# Minibinder variants against the acetolactate synthase small subunit

The target is the small, regulatory subunit of acetolactate synthase from Victivallales, or possibly one domain of it. The site spans a helix, the β-strand beside it and nearby loops, and extends to residues near the C-terminus.

Target sequence: METPEKHTISVLVENKFGVLARVAGLFSGRGYNISSLTVHETEDPRFSKMTIVTTGDSAILEQIDKQLRKLVDVITVENLTGSHFVEREMALIKLRTDSPEKQTQLIQLIEIFDGTIVSVSKGEIGVEIAGRSDRLDNFIEMVRDFGIVEMARSGRVAINRCKKI

The starting design, a 68-residue minibinder: HRPKLSEQQALARFLALVRRFEREHRANIAAFVFYFDEYEGLAYVYLKASRGRPGTFTLSAEGVREHR

The two are predicted to dock like this:
């Protein structure tokens, strides 16, 4: 039995009415674990690229691939996990700063993680952080005890790396 | 202490929101984001149709909250 792990799947679809709902609906009715789904039109507005982050073993991934390929509007399905890809995620996080000591600690952590302070008020600090998904996870874990007042995460976007040479 | 959504519950609510959004606007969804926060038991959603203003939502056990 394989240990579940996160996988990143890139899907190119035709940008037609109802296509994105049909693709996403595939996952709702079958009990697949989906951590995030992101989609945007490509540079050619006839097409959209979706990034899906899911957990499961190789059998679940094979099912997802097969079901996606059955949809007439799906052009390509690519499992990016474990090879030459780049992924990024962004979050906006509002954190509690109920003392000057905690505010100083938070500012130091934000700097270490190359975050940007985007809002400040009495008792709260707003942070933009972008990077690899594991970097965001680490930051969030380190600041959770301060108190997360509000958070918005984009989910992973991913592409293949540029070719060597 | 409040009840938390499961991932499947959040996804189901997201899909309902997407279908409603497409139907009400009679327009393709140009972009969307769905992110499930397992720790908080809620999901963050962004929707943008090919025309009109984008929407930002939080899906929780209490329902759908539209921001702005």
């Amino acid at each position: 039995m394989e240990t579940p792990e996160k996988h990143t799947i890139s899907v190119l679809v035709e940008n037609k009415f109802g296509v994105l709902a049909r693709v996403a609906g595939l996952f709702s009715g079958r009990g697949y674990n989906i951590s995030s789904l992101t989609v945007h039109e490509t540079e050619d507005p006839r097409f959209s690229k979706m990034t899906i982050v899911t957990t499961g073993d190789s059998a679940i991934l094979e099912q997802i691939d097969k079901q996606l390929r059955k949809l007439v509007d799906v052009i390509t399905v690519e499992n990016l996990t474990g090879s030459h890809f780049v992924e990024r995620e962004m979050a906006l996080i509002k954190l509690r700063t109920d003392s000057p000591e905690k505010q100083t600690q938070l500012i130091q952590l934000i700097e270490i993680f190359d975050g940007t302070i985007v809002s400040v008020s009495k008792g709260e600090i707003g942070v933009e952080i972008a990077g690899r998904s594991d970097r965001l996870d680490n930051f969030i874990e380190m600041v959770r005890d301060f108190g997360i007042v509000e958070m918005a995460r984009s989910g992973r976007v991913a592409i293949n790396r540029c070719k060597k040479i | 202490h409040r009840p938390k959504l499961s991932e499947q519950q959040a996804l189901a609510r997201f899909l309902a929101l997407v279908r409603r959004f497409e139907r009400e606007h009679r327009a393709n969804i140009a972009a969307f984001v769905f992110y499930f926060d397992e720790y908080e038991g809620l999901a963050y959603v962004y929707l943008k149709a090919s025309r009109g203003r984008p929407g930002t939502f939080t899906l929780s056990a209490e329902g759908v909250r539209e921001h702005r």

All structures and effects on binding here are predictions, best read as plausible estimates rather than measurements.

## E22D

With E22D, predicted affinity is about the same as for the starting design, which remains the running best. The edit shortens an acidic side chain in the binder's first helix. Neither design is placed reliably on the target, so contacts cannot be compared.

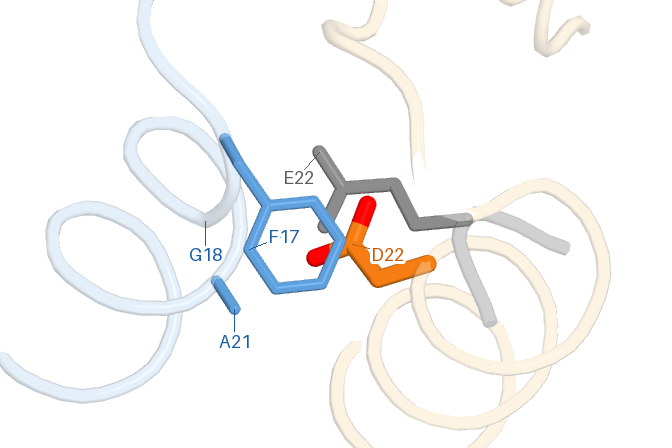
E22D is shown with the old side chain in gray, the new one in orange and target F17, G18 and A21 in blue. These views use one predicted model apiece and draw its polar contacts as dashes; some don't hold up in repeat predictions, and the text doesn't count them.

## Y44L

Y44L is predicted to destabilize the complex and is not kept. Leucine preserves hydrophobic character in the binder's second strand but gives up the ring and hydroxyl. Either may matter, though the binding geometry is too uncertain to say how.

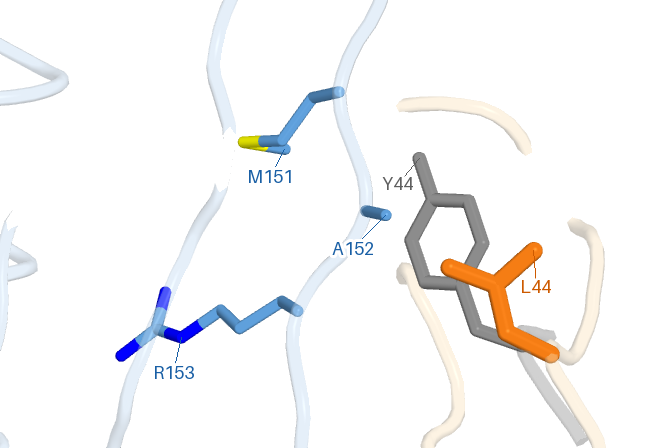
Y44L is shown with target M151, A152 and R153.

## Y44G

The Y44G variant is also expected to be a weaker binder than the start. Glycine removes the side chain and generally suits strands poorly. There are again no dependable contacts, but the losses with both leucine and glycine suggest a role for tyrosine itself, which stays.

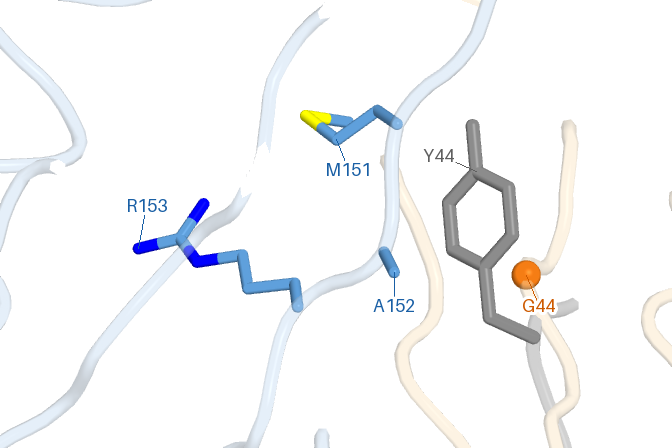
Y44G appears with target M151, A152 and R153.

## R19M

R19M leaves predicted affinity essentially unchanged. Replacing a positive charge in the first helix with a flexible, nonpolar side chain does not settle where the binder sits, and the start remains the running best.

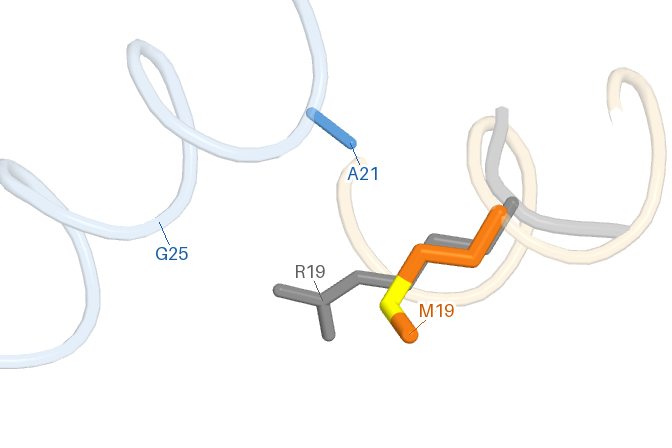
R19M is drawn with target A21 and G25.

## A31H

A31H makes no appreciable difference to predicted affinity and is set aside. It puts a larger, polar ring on the binder's first strand, and the arrangement of the complex stays uncertain.

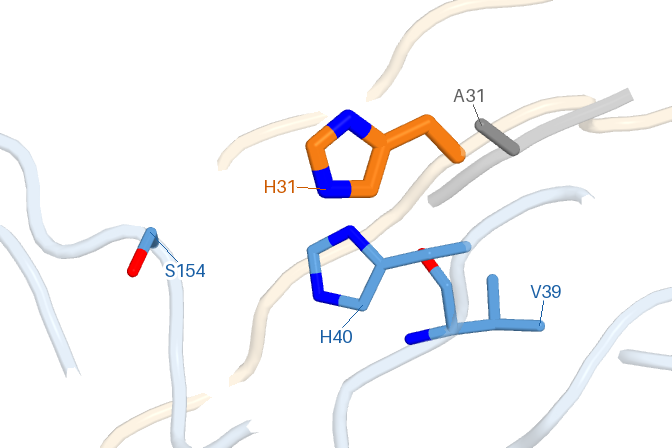
A31H is shown with target V39, H40 and S154.

## V33S

V33S is predicted to stabilize the complex greatly, and this variant becomes the running best. The binder now has a well-defined position, in which S33 on its first strand lies against target T38 and S154 and hydrogen-bonds to the S154 backbone.

A small hydroxyl side chain plausibly suits this polar spot better than branched, nonpolar valine. Without reliable contacts for valine, the effects of size and polarity cannot be separated.

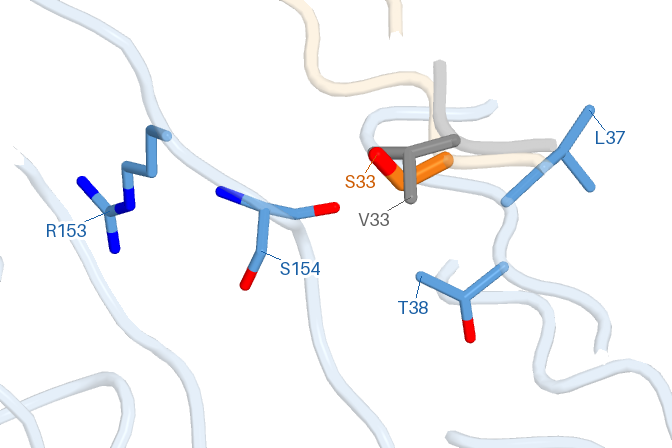
V33S appears with target L37, T38, R153 and S154.

## L15V

Predicted affinity is much higher with L15V, which joins V33S in the running best. Leucine at this first-helix position contacts target A21 and G25, whereas valine contacts A24 and G25. These small residues make a flat patch on the target helix, and a shorter side chain may let the binder sit more comfortably against it.

The gain comes despite losses elsewhere. Binder E7 gives up its hydrogen bond to the target S35 backbone, binder F32 leaves target M50, and binder S33 leaves target T38.

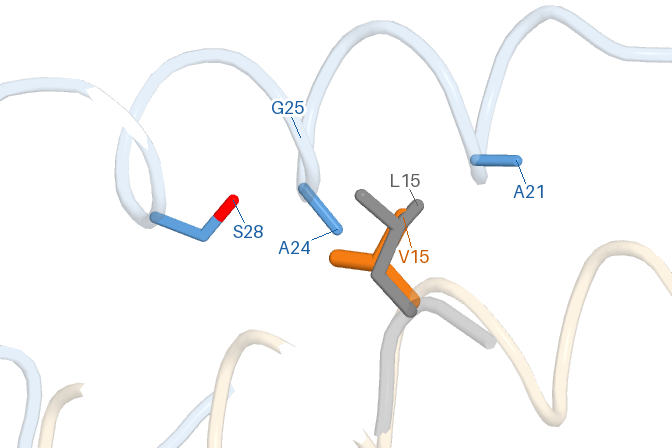
L15V is drawn with target A21, A24, G25 and S28.

## F34S

F34S is expected to give a far weaker binder and is not carried forward. On the first strand, binder F34 rests against target S36 and L37 and forms a backbone hydrogen bond with L37. Serine keeps that bond but loses the packing. Binder F14 and F32 also lose contact with target L37 and T38, respectively.

Hydrogen bonds gained from binder Q8 and S33 to the backbones of target G31 and S154 do not compensate. The strand pairing apparently needs hydrophobic support here.

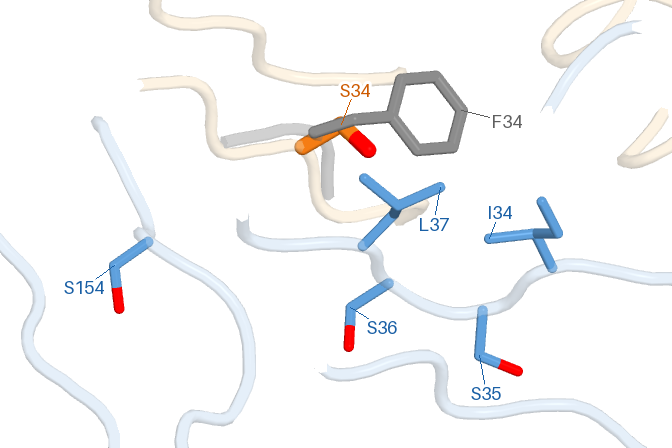
F34S is shown with target I34, S35, S36, L37 and S154.

## F32Y

F32Y is predicted to destabilize the complex severely, so the running best stands. Binder F32, also on the first strand, contacts target L20, L37, T38 and V39 and pairs with the V39 backbone. Tyrosine retains all of this and reaches target M50. Binder F14 and V18 also gain contact with target L20, and binder E7 bonds to the target S35 backbone.

However, binder A30 loses its backbone hydrogen bond to target E41, and binder A31 separates from target H40. The added hydroxyl may crowd a largely nonpolar space and pry this end of the strand away.

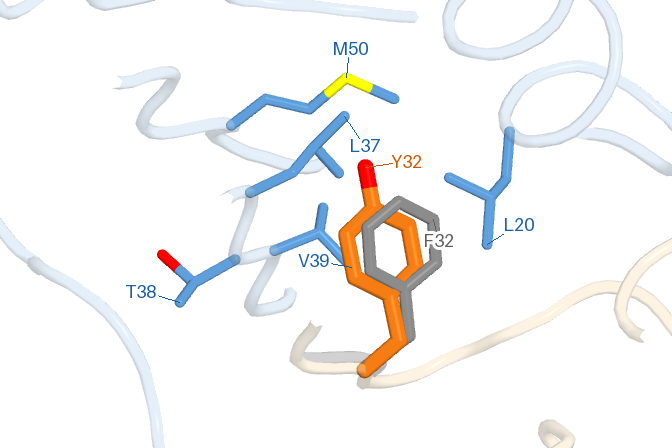
F32Y appears with target L20, L37, T38, V39 and M50.

## F32A

With F32A, predicted affinity is higher, and the running best becomes V33S+L15V+F32A. Alanine gives up the ring's packing but keeps the backbone bond to target V39. Binder F14 trades target L37 for L20, which binder V18 now also touches. Binder N28 gains a hydrogen bond to target N15 and loses its bond to the target F17 backbone.

Alanine ranks above phenylalanine, and phenylalanine above tyrosine, which suggests that bulk is costly here. Both edits bring the binder helix onto target L20, but only alanine does so with the strand pairing intact.

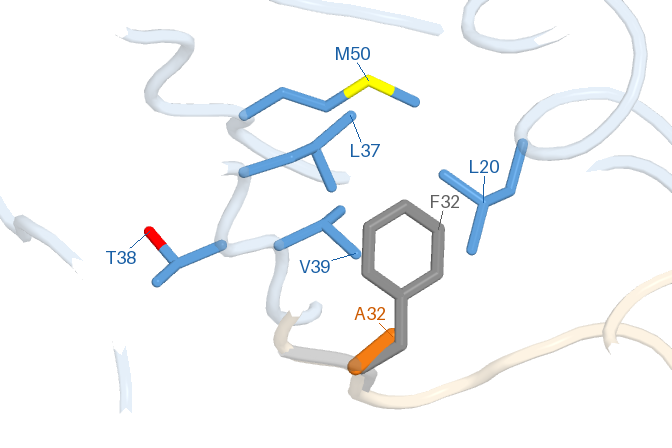
F32A is drawn with target L20, L37, T38, V39 and M50.

## Q8W

The Q8W variant is expected to bind about as well as the running best and is not adopted. Early in the first helix, binder Q8 touches target G31 and hydrogen-bonds to target N33 and the Y32 backbone. Tryptophan only grazes target S28, so the glutamine's polar contacts seem to bring little net benefit.

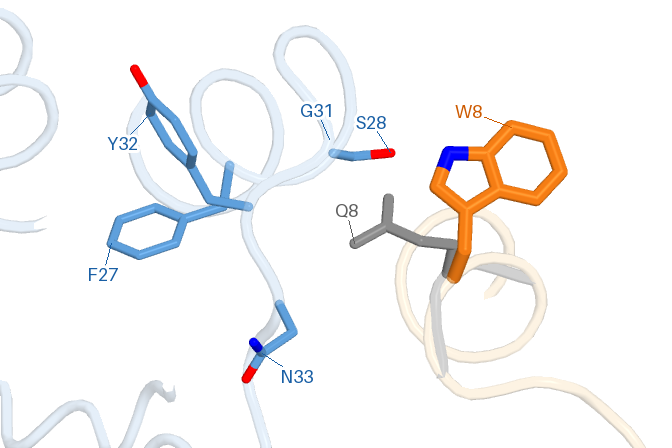
Q8W is shown with target F27, S28, G31, Y32 and N33.

## N28V

N28V has little effect on the predicted stability of the complex, and asparagine stays. In the loop after the first helix, binder N28 hydrogen-bonds to the side chain and backbone of target N15 and lies against K16 and F17. Valine touches the same residues without those bonds, while binder F14 loses target L20. Nonpolar contact may offset the lost bonds, or they may be worth little.

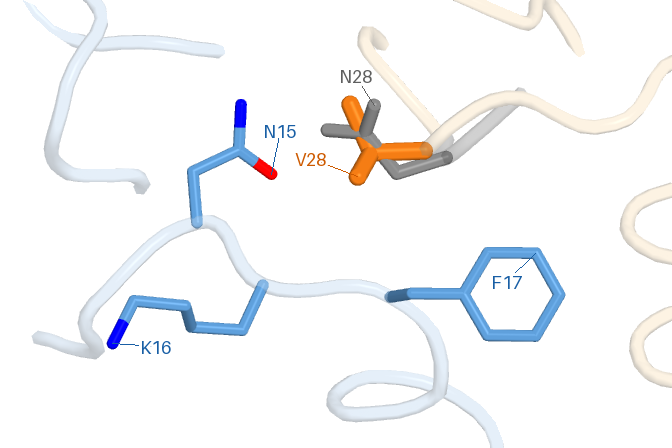
N28V appears with target N15, K16 and F17.

## N28H

Predicted affinity holds roughly level with N28H, leaving the running best unchanged. Histidine contacts target N15 and K16 but lacks asparagine's hydrogen bonds and its contact with F17. This adds to the impression that those interactions are dispensable.

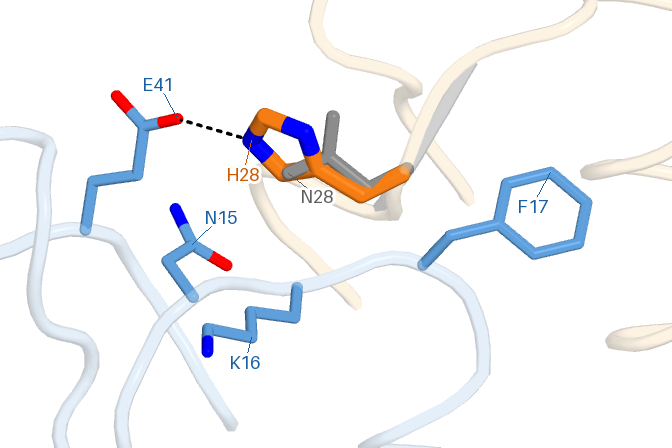
N28H is drawn with target N15, K16, F17 and E41.

## R19E

R19E is predicted neither to stabilize nor to destabilize the complex appreciably, and it is not kept. Arginine only brushes target A21, while glutamate makes fuller contact with it. Tolerance of a charge reversal fits a peripheral helix position with no charged partner.

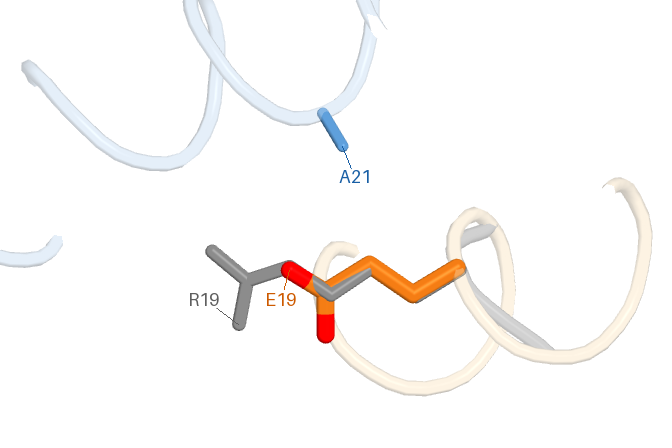
R19E is shown with target A21.

## N28Y

For N28Y, expected binding is again similar to that of the running best, which is retained. Tyrosine rests against target N15, K16 and E41, exchanging the hydrogen bonds to N15 for a bond to E41. Binder E7 gains a hydrogen bond to target N33, and binder F14 loses target L20. The loop seems to have room for a large ring without profiting from it.

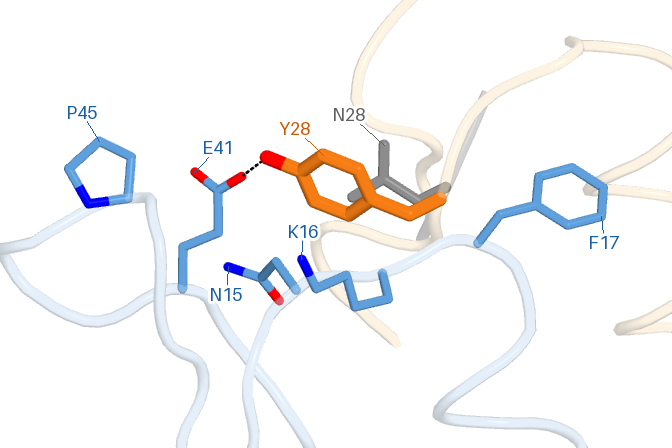
N28Y appears with target N15, K16, F17, E41 and P45.

## F36A

F36A barely changes predicted affinity and is not carried forward. Both residues pair with the backbone of target S35 from the binder's first strand, and alanine also sits against S35. Binder E7 loses its contacts with target N33 and I34, including a hydrogen bond to the I34 backbone. Position 36 appears to contribute mainly through its main chain.

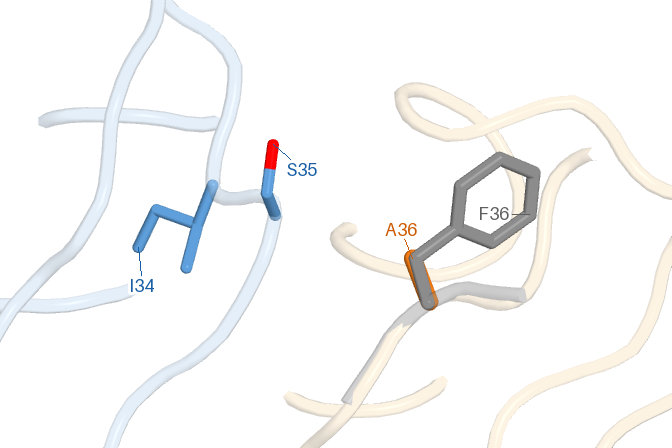
F36A is drawn with target I34 and S35.

## Q8H

The Q8H variant is expected to be a comparable binder, so glutamine stays. Like tryptophan, histidine gives up the contacts with target G31, Y32 and N33 and only skims target S28. Competition from water may explain why the lost hydrogen bonds count for so little.

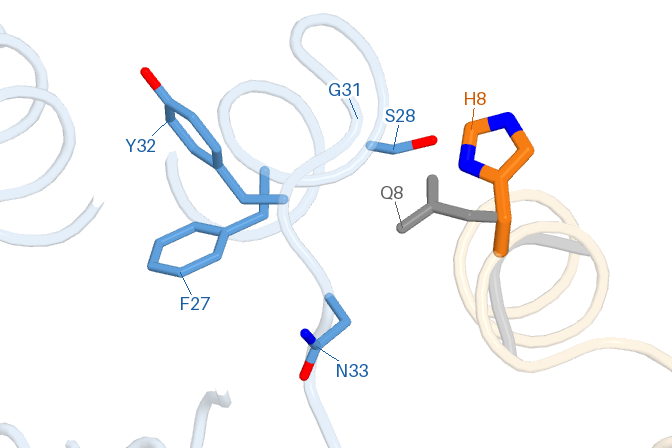
Q8H is shown with target F27, S28, G31, Y32 and N33.

## V33S+L15V+F32A

The best design overall is V33S+L15V+F32A, with a confidently modelled interface and far higher predicted affinity than the start.

Final sequence: HRPKLSEQQALARFVALVRRFEREHRANIAAASFYFDEYEGLAYVYLKASRGRPGTFTLSAEGVREHR

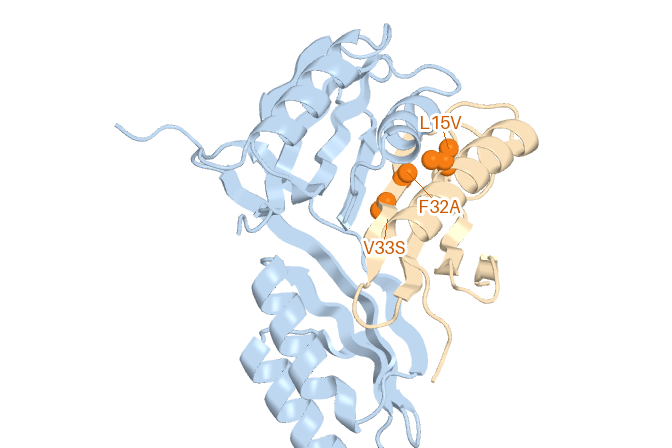
The whole final complex is shown with the target in pale blue, the binder in pale orange and the side chains that differ from the start as orange spheres.

## What this target wants from a binder

The predictions favor a binder strand that pairs with the target's own, joining the backbones of binder A30, A32, F34 and F36 to target E41, V39, L37 and S35, respectively. Along this binder strand, they favor a small residue at 32, a small polar one at 33 and a large hydrophobic one at 34. Aromatic bulk at 32, especially tyrosine, is best avoided, as are valine at 33 and serine at 34.

Beside the strand, binder L11, F14, V15 and V18 cover the target helix from L20 to S28, with valine preferred to leucine at 15. Binder Y44 lies against target M151, A152 and R153 in the final model and looks worth keeping, although its replacements were tested only in the starting design.

Binder Y35 hydrogen-bonds to target R153, and binder E40 forms a salt bridge with target R144, but no variant tests their importance. Binder positions 8, 19, 28 and 36 accept the substitutions tried with little predicted effect. Overall, the predictions favor intact strand pairing and well-sized side chains at the center of the interface over particular hydrogen bonds at its rim.